Biochemist: Which surface does this antibody Fv cover on its target, an LprI family lysozyme inhibitor from Aliarcobacter butzleri?

Target: MATSVLEKIIVTKIKKLFLGLLLLSSLSFVYADHVHFYNPSFDCSKVKKDSVEHMICTDNILSKSDEILAENYWSMLYSDIGEGAKLALKISQKKWIIKRNLCSTKDCIYKEYKQRINEICDYPVISGVHPICTYLEDKK

Starting design: VH: EVQLQQSGTVLARPGASVKMSCEASGYTSTKQIVHWLKKRPGQGLEWIGTIFRSKQTTSYNQRFKGKAKLTAVTSTSTAYMELSSLTNEDSAVYYCTRDSNDMDEPQLFLYWGQGTTLTVSS VL: DIQMTQTTSSLSASLGDRVTISCRASQDIDDELTWYQQKPDGTVKLLIYYSSNLYSGVPSRFSGSGSGTDYSLTISNLEQEDVANYFCQQIYLLPLTFGGGTKLEIK

Computed backbone of the complex, before any changes:
């Protein structure tokens, strides 16, 4: 009978350990699914370690911000918004990338993305019909 | 290396509809921009339209509105083009291409599929 | 629509030659012109973007020039692998439009 009691104690401890392992593995799986599912428009394997691009690649909010901006920008380029607007948009986008890359903090980078997304989404167009555009949600 | 694989040769009758596919392999992104082009012998390429795979939004050449319908599956790397009300004028090679995905150097057609030959015969 | 014209539909040249392929737009396209190469097996590569910029990995014997409505692709020191169809594309206005192509052959 002593052996039977010892076996019950061992089984109970094994169940607690197994349940804890299941919970940890489930949490890890959910956490891994949410860590980095946004891809910026540029190739993260080619960025310099101490660059603004690297900070974007390693931050989910910044990567999402770049993804949204890029899709908004490309939607404008493939819409009938007028010749002057299209050329100005391309020029200003190149200048904006330079300005973004002057940031030294993630908060600076985020503010640049939010401002640029607003500029593109509110950009006046000749036809009066603006392409569908996505804004950043409040970060709070 | 990124490769675009298009569906095989299609033989069709006038008045039918066909749907062809373009699947990306290698590096895969849910926000791919896919262009569709038409090539007839003795003519230059014609841009049919562009689909933004992540948003499933489209931009069409006016000459192909009502003829072509571009779609994509958001969870895969596959884009589709459906051609409707086929005529002999739709007999051509159709290409899918992928944009540069670059905000600094946009609108570069970097990756091309092998083409899908469509023959419409009565 | 912007018409893109390549008046030479085929071109024959010898190995080592220098050839120039022309592309004309029906209006000013502000250097927004791309050159492509389509090999006989059907594969297409981008060569030159924004009129004169050499794409990464393209041999330096390829160059682009021009502005406004008149653009050119130059191939120096022709090699057998340069047998292809060469066509231009404007990206200035929708619809995007292409030249008819120039087929290059080696004698």
């Amino acid at each position: 009978m002593a052996t039977s009691v010892l076996e019950k104690i061992i089984v109970t401890k094994i169940k607690k350990l197994f349940l804890g392992l299941l919970l940890l593995s489930s949490l890890s799986f959910v956490y891994a699914d949410h860590v980095h599912f946004y891809n910026p428009s540029f190739d993260c394997s080619k960025v310099k370690k101490d660059s603004v691009e690297h900070m974007i690649c390693t931050d989910n909010i910044l990567s999402k911000s770049d993804e949204i901006l890029a899709e908004n920008y490309w939607s404008m380029l493939y819409s009938d918004i007028g010749e002057g607007a299209k050329l100005a948009l391309k020029i200003s986008q190149k200048k904006w990338i330079i300005k973004r890359n002057l940031c030294s903090t993630k908060d600076c980078i985020y503010k640049e993305y939010k401002q640029r997304i607003n500029e593109i989404c509110d950009y006046p167009v000749i036809s009066g019909v603006h392409p569908i555009c996505t804004y950043l949600e409040d970060k709070k | 290396e990124v490769q675009l694989q298009q569906s095989g040769t299609v033989l069709a009758r006038p008045g039918a509809s066909v749907k062809m596919s373009c699947e990306a392999s290698g590096y895969t992104s849910t926000k791919q921009i896919v262009h569709w082009l038409k090539k007839r012998p003795g003519q230059g390429l014609e841009w049919i339209g562009t689909i933004f795979r992540s948003k499933q939004t489209t931009s069409y050449n006016q000459r192909f509105k009502g003829k072509a319908k571009l779609t994509a599956v958001t969870s895969t790397s596959t884009a589709y083009m459906e051609l409707s009300s086929l005529t002999n004028e739709d007999s051509a090679v159709y290409y899918c291409t992928r944009d540069s995905n670059d905000m600094d150097e946009p609108q570069l057609f970097l990756y091309w599929g092998q083409g899908t030959t469509l023959t419409v015969s009565s | 629509d912007i018409q893109m014209t390549q008046t030479t539909s085929s071109l024959s040249a010898s190995l080592g030659d220098r050839v120039t392929i022309s592309c004309r737009a029906s209006q000013d396209i502000d250097d927004e012109l791309t050159w492509y190469q389509q090999k006989p097996d059907g594969t297409v590569k981008l060569l030159i973007y924004y009129s004169s910029n050499l794409y990464s990995g393209v041999p330096s014997r390829f160059s682009g020039s021009g502005s406004g409505t008149d653009y050119s692709l130059t191939i120096s020191n022709l090699e057998q692998e340069d047998v292809a169809n060469y066509f231009c594309q404007q990206i200035y206005l929708l619809p995007l439009t292409f030249g008819g192509g120039t087929k290059l052959e080696i004698k």

Structural biologist: A mostly helical face, with target W74, L77 and Y78 flanked by acidic E67, E71 and E83 and basic K86 and K90. Numbering is sequential along each chain, including the binder's heavy (HC) and light (LC) chains. All structures and outcomes here are computed predictions, not measurements.

Biochemist: True or false: I to Q at HC position 33 would boost affinity.

Structural biologist: False; predicted affinity stays level. Both side chains lie against target W74, so this contact apparently tolerates a polar residue.

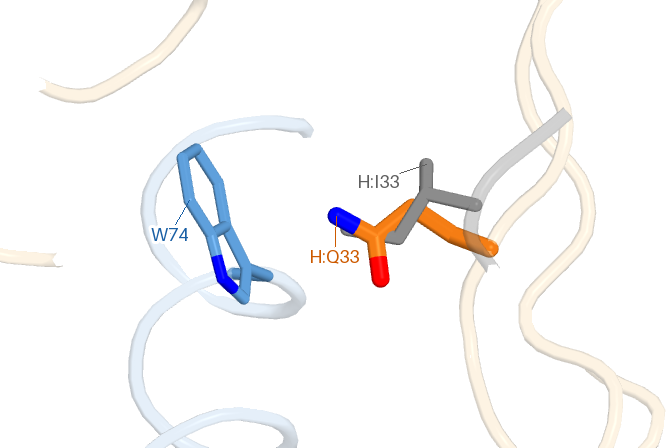
HC I to Q at position 33 beside target W74, with the old side chain gray, the new orange and the target blue. Each close-up shows one of several predicted models, with close polar atoms joined by dashes; only those that persist from model to model count as bonds in the text.

Biochemist: Is complex formation favoured or disfavoured by Y to F at LC position 92?

Structural biologist: Neither, in the prediction. Removing the hydroxyl costs a hydrogen bond to target E83, but the ring still touches E83 and the backbone bonds to target K86. The hydroxyl seems dispensable.

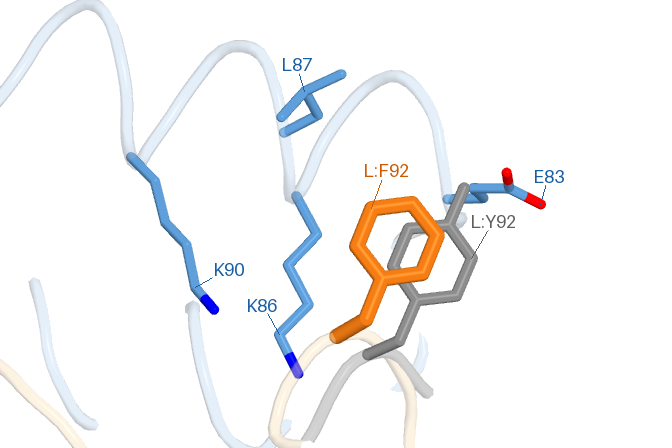
LC Y to F at position 92, with target E83, K86, L87 and K90.

Biochemist: With T to A at HC position 58, how would the binder fare?

Structural biologist: Better, by prediction, so this becomes the incumbent. Neither residue makes lasting contact with the target. Elsewhere, HC D104 gains a salt bridge to target K94, so any benefit is probably indirect.

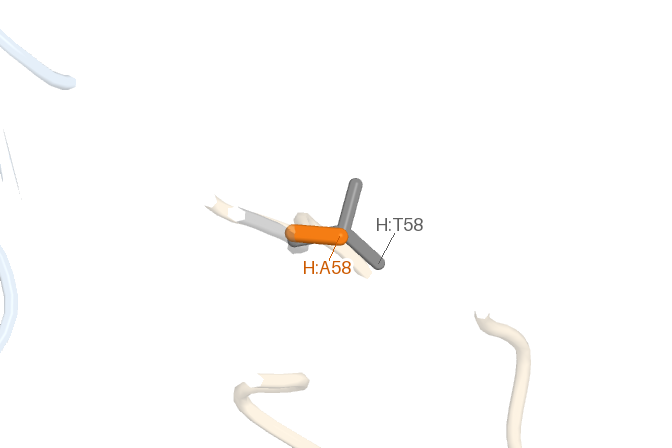
HC T to A at position 58, with no target residue near enough to draw.

Biochemist: Tell me plainly whether I to L at HC position 33 helps or harms.

Structural biologist: Neither, as modelled. Leucine keeps target W74 and also reaches Y78, while HC K55 loses its hydrogen bond to target T134. The extra hydrophobic contact brings no net gain.

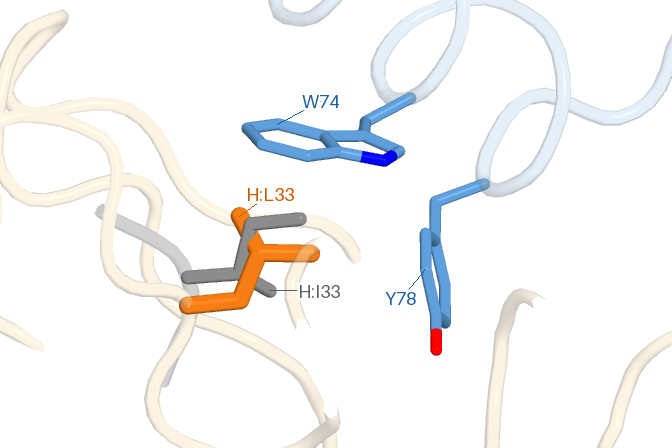
HC I to L at position 33, with target W74 and Y78.

Biochemist: True or false: T to M at HC position 30 raises affinity.

Structural biologist: False; computed affinity holds steady. Threonine rests against target N39, whereas methionine finds no consistent partner, suggesting that this contact matters little.

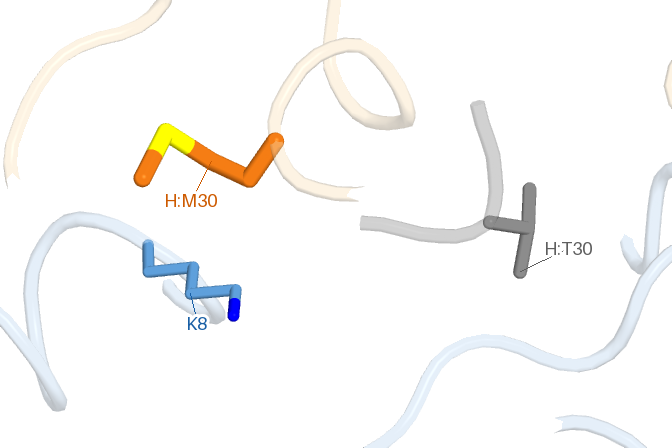
HC T to M at position 30, with target K8 and the old binder overlaid on the new pose.

Biochemist: Does S to T at HC position 54 favour or disfavour the complex?

Structural biologist: Neither; predicted formation is unaffected. Threonine preserves serine's hydrogen bond to target E71 and adds packing and a backbone bond there, without evident benefit.

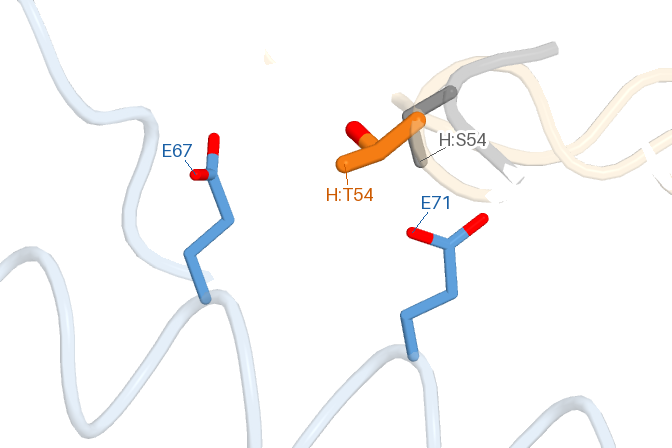
HC S to T at position 54, with target E67 and E71.

Biochemist: How would L to V at LC position 94 compare with the incumbent?

Structural biologist: It is predicted to do better, and is carried forward. Both residues touch target Y78 and S79. HC S59 gains a hydrogen bond to S79 and HC K55 meets target S75, while HC T50 and S59 stop packing against Y78. Valine, branched next to the backbone, may help its neighbours settle differently.

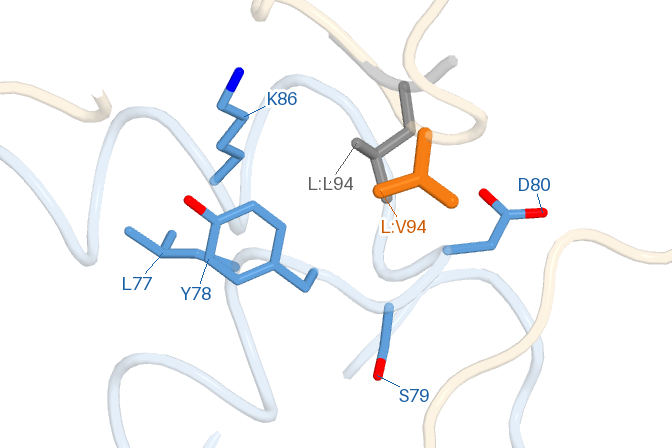
LC L to V at position 94, with target L77, Y78, S79, D80 and K86.

Biochemist: And V to I at LC position 94: help or harm?

Structural biologist: Neither is predicted, so valine stays. Isoleucine additionally reaches target D80, while HC S59 trades its bond to target S79 for contact with Y78. Isoleucine shares valine's branching, so shape may matter more than size.

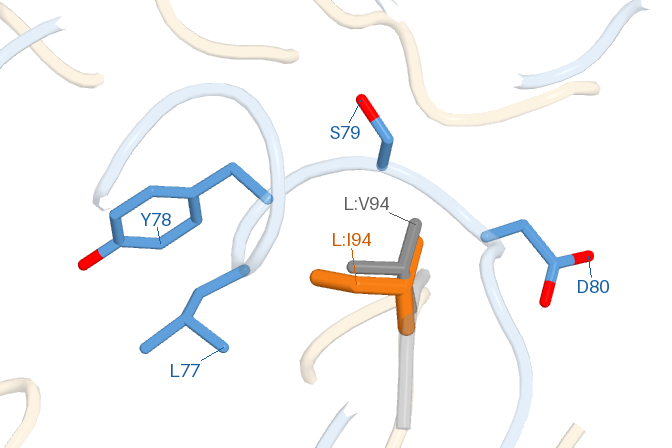
LC V to I at position 94, with target L77, Y78, S79 and D80.

Biochemist: True or false: I to V at HC position 33, with Y to F at LC position 92, boosts affinity.

Structural biologist: False; modelled affinity stays level. The shorter valine leaves target W74 and only grazes Y78. Phenylalanine again loses the hydrogen bond to target E83, and picks up L87. Both positions look permissive.

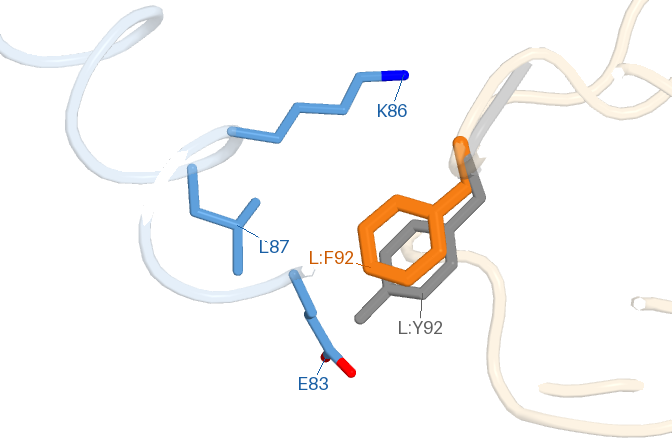
LC Y to F at position 92, with target E83, K86 and L87.

Biochemist: Is the complex favoured or disfavoured by S to Y at HC position 54?

Structural biologist: Neither, as computed. Serine's hydrogen bond, now to target E67, gives way to ring packing against target I68 and E71, while the backbone bond to E71 survives. There seems to be room for bulk.

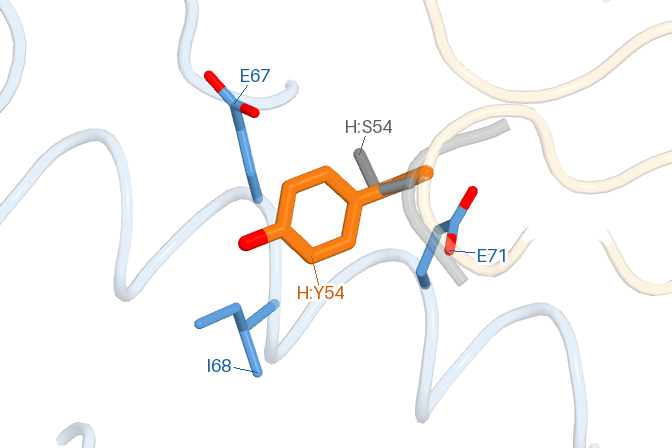
HC S to Y at position 54, with target E67, I68 and E71.

Biochemist: Were the binder to carry K to Q at HC position 31, how would it fare?

Structural biologist: Likely on par with the incumbent. Lysine only brushes target S41 and F42, and glutamine has no regular partner, so the positive charge appears optional.

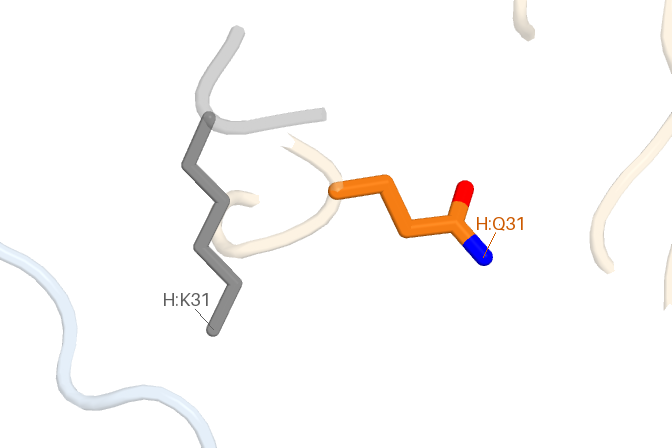
HC K to Q at position 31, with the old binder overlaid on the new pose and no target residue within drawing range.

Biochemist: Plainly, do D to Y at HC position 99 and Q to Y at HC position 107 help or harm?

Structural biologist: Together they harm predicted binding severely. Position 99 exchanges its hydrogen bond to target Y78 for packing against W74. Position 107 keeps target L77 and Y78 but loses W74. HC N101 and D102 also lose contacts. Two large rings may crowd this loop, though neither replacement can be blamed alone.

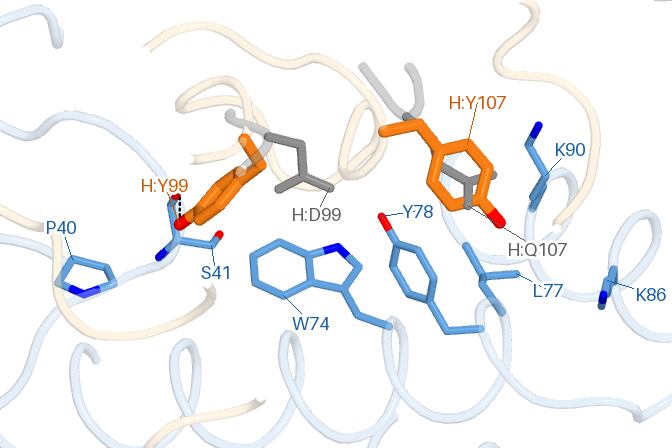
HC D to Y at position 99 and Q to Y at position 107, with target residues including W74, L77 and Y78.

Biochemist: True or false: H to D at HC position 35 increases affinity.

Structural biologist: False; predicted affinity drops. Aspartate keeps histidine's contact with target Y78 and even adds a hydrogen bond, but LC L96 loses touch with that ring. Burying a negative charge near HC D99 may cost more than the bond repays.

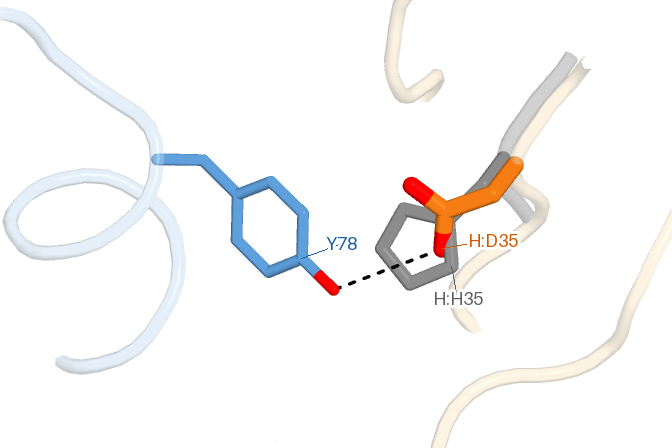
HC H to D at position 35, with target Y78.

Biochemist: Is the complex favoured or disfavoured by N to G at HC position 101 plus P to S at LC position 95?

Structural biologist: Favoured, in the prediction, making this the incumbent. Asparagine's backbone bond to target W74 goes, and glycine only skims S41 and W74. Serine grazes target E83, where proline had no stable contact. Meanwhile HC D99 gains packing against target W74 and Y78, and HC I33 against Y78. Added flexibility may let the loops fit closer, but the replacements' contributions cannot be separated.

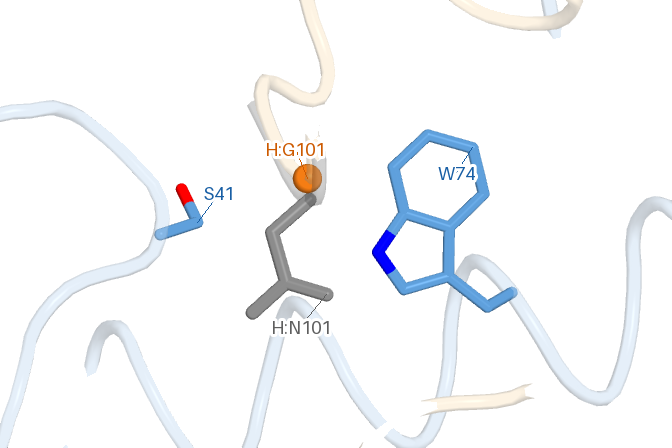
HC N to G at position 101, with target S41 and W74.

Biochemist: How would K to R at HC position 55 fare?

Structural biologist: Likely on par. Lysine hydrogen-bonds to target N72 and T134. Arginine keeps N72, drops T134, bonds to S75 and the I132 backbone, and forms a salt bridge with E71. Either long, basic side chain seems to suit this polar patch.

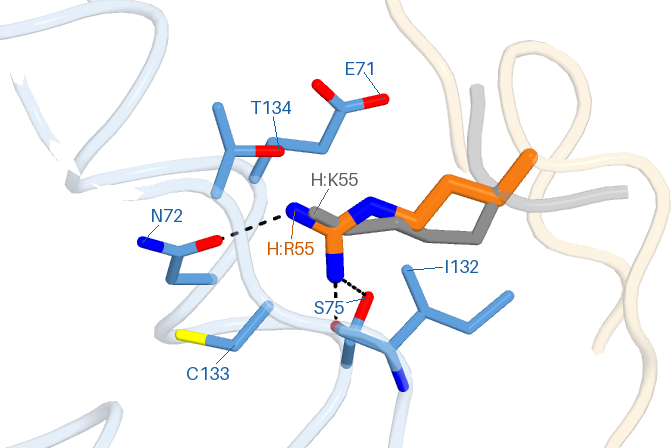
HC K to R at position 55, with target E71, N72, S75, I132, C133 and T134.

Biochemist: Does S to A at HC position 54 help or harm?

Structural biologist: Neither, by prediction. In the incumbent, serine simply leans on target E71, and alanine does likewise, so the hydroxyl looks unnecessary.

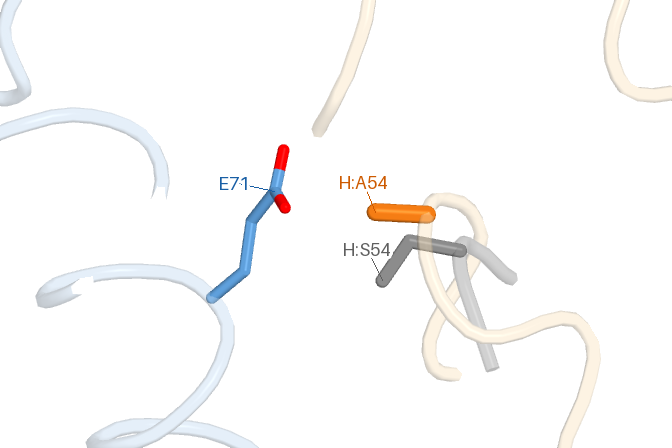
HC S to A at position 54, with target E71.

Biochemist: Which design is best overall?

Structural biologist: The incumbent from round fourteen, predicted to bind far better than the start, with a confidently modelled interface. It carries HC T to A at position 58 and N to G at position 101, plus LC L to V at position 94 and P to S at position 95.

Final design: VH: EVQLQQSGTVLARPGASVKMSCEASGYTSTKQIVHWLKKRPGQGLEWIGTIFRSKQTASYNQRFKGKAKLTAVTSTSTAYMELSSLTNEDSAVYYCTRDSGDMDEPQLFLYWGQGTTLTVSS VL: DIQMTQTTSSLSASLGDRVTISCRASQDIDDELTWYQQKPDGTVKLLIYYSSNLYSGVPSRFSGSGSGTDYSLTISNLEQEDVANYFCQQIYLVSLTFGGGTKLEIK

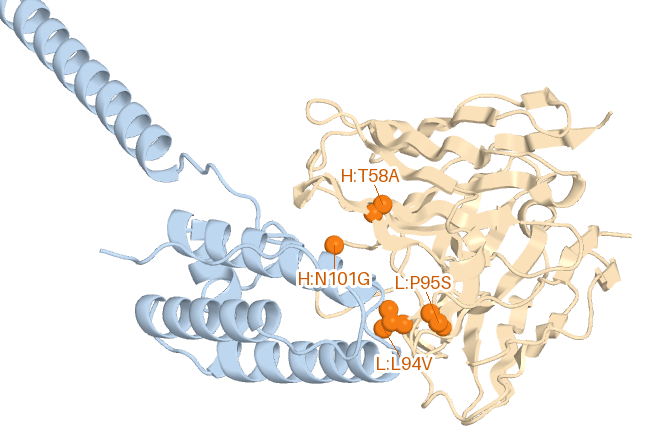
The final complex, with the target pale blue, the binder pale orange and side chains differing from the start as orange spheres.

Biochemist: So what does this target want?

Structural biologist: The predictions favour a close fit around target W74 and Y78. Aromatic and aliphatic side chains supply much of it: HC I33, H35, F52, M103 and P106, with LC V94 and L96. HC D99 adds a hydrogen bond to Y78. Around them, HC K55 offers hydrogen bonds to target N72 and T134, and LC E32 pairs with target K90.

They also favour alanine at HC 58, valine or isoleucine at LC 94, and glycine at HC 101 together with serine at LC 95. HC 30, 31, 33 and 54 and LC 92 tolerate the replacements tried, and HC 55 accepts arginine. Avoid aspartate at HC 35 and paired tyrosines at HC 99 and 107, and do not assume that an extra contact means tighter predicted binding.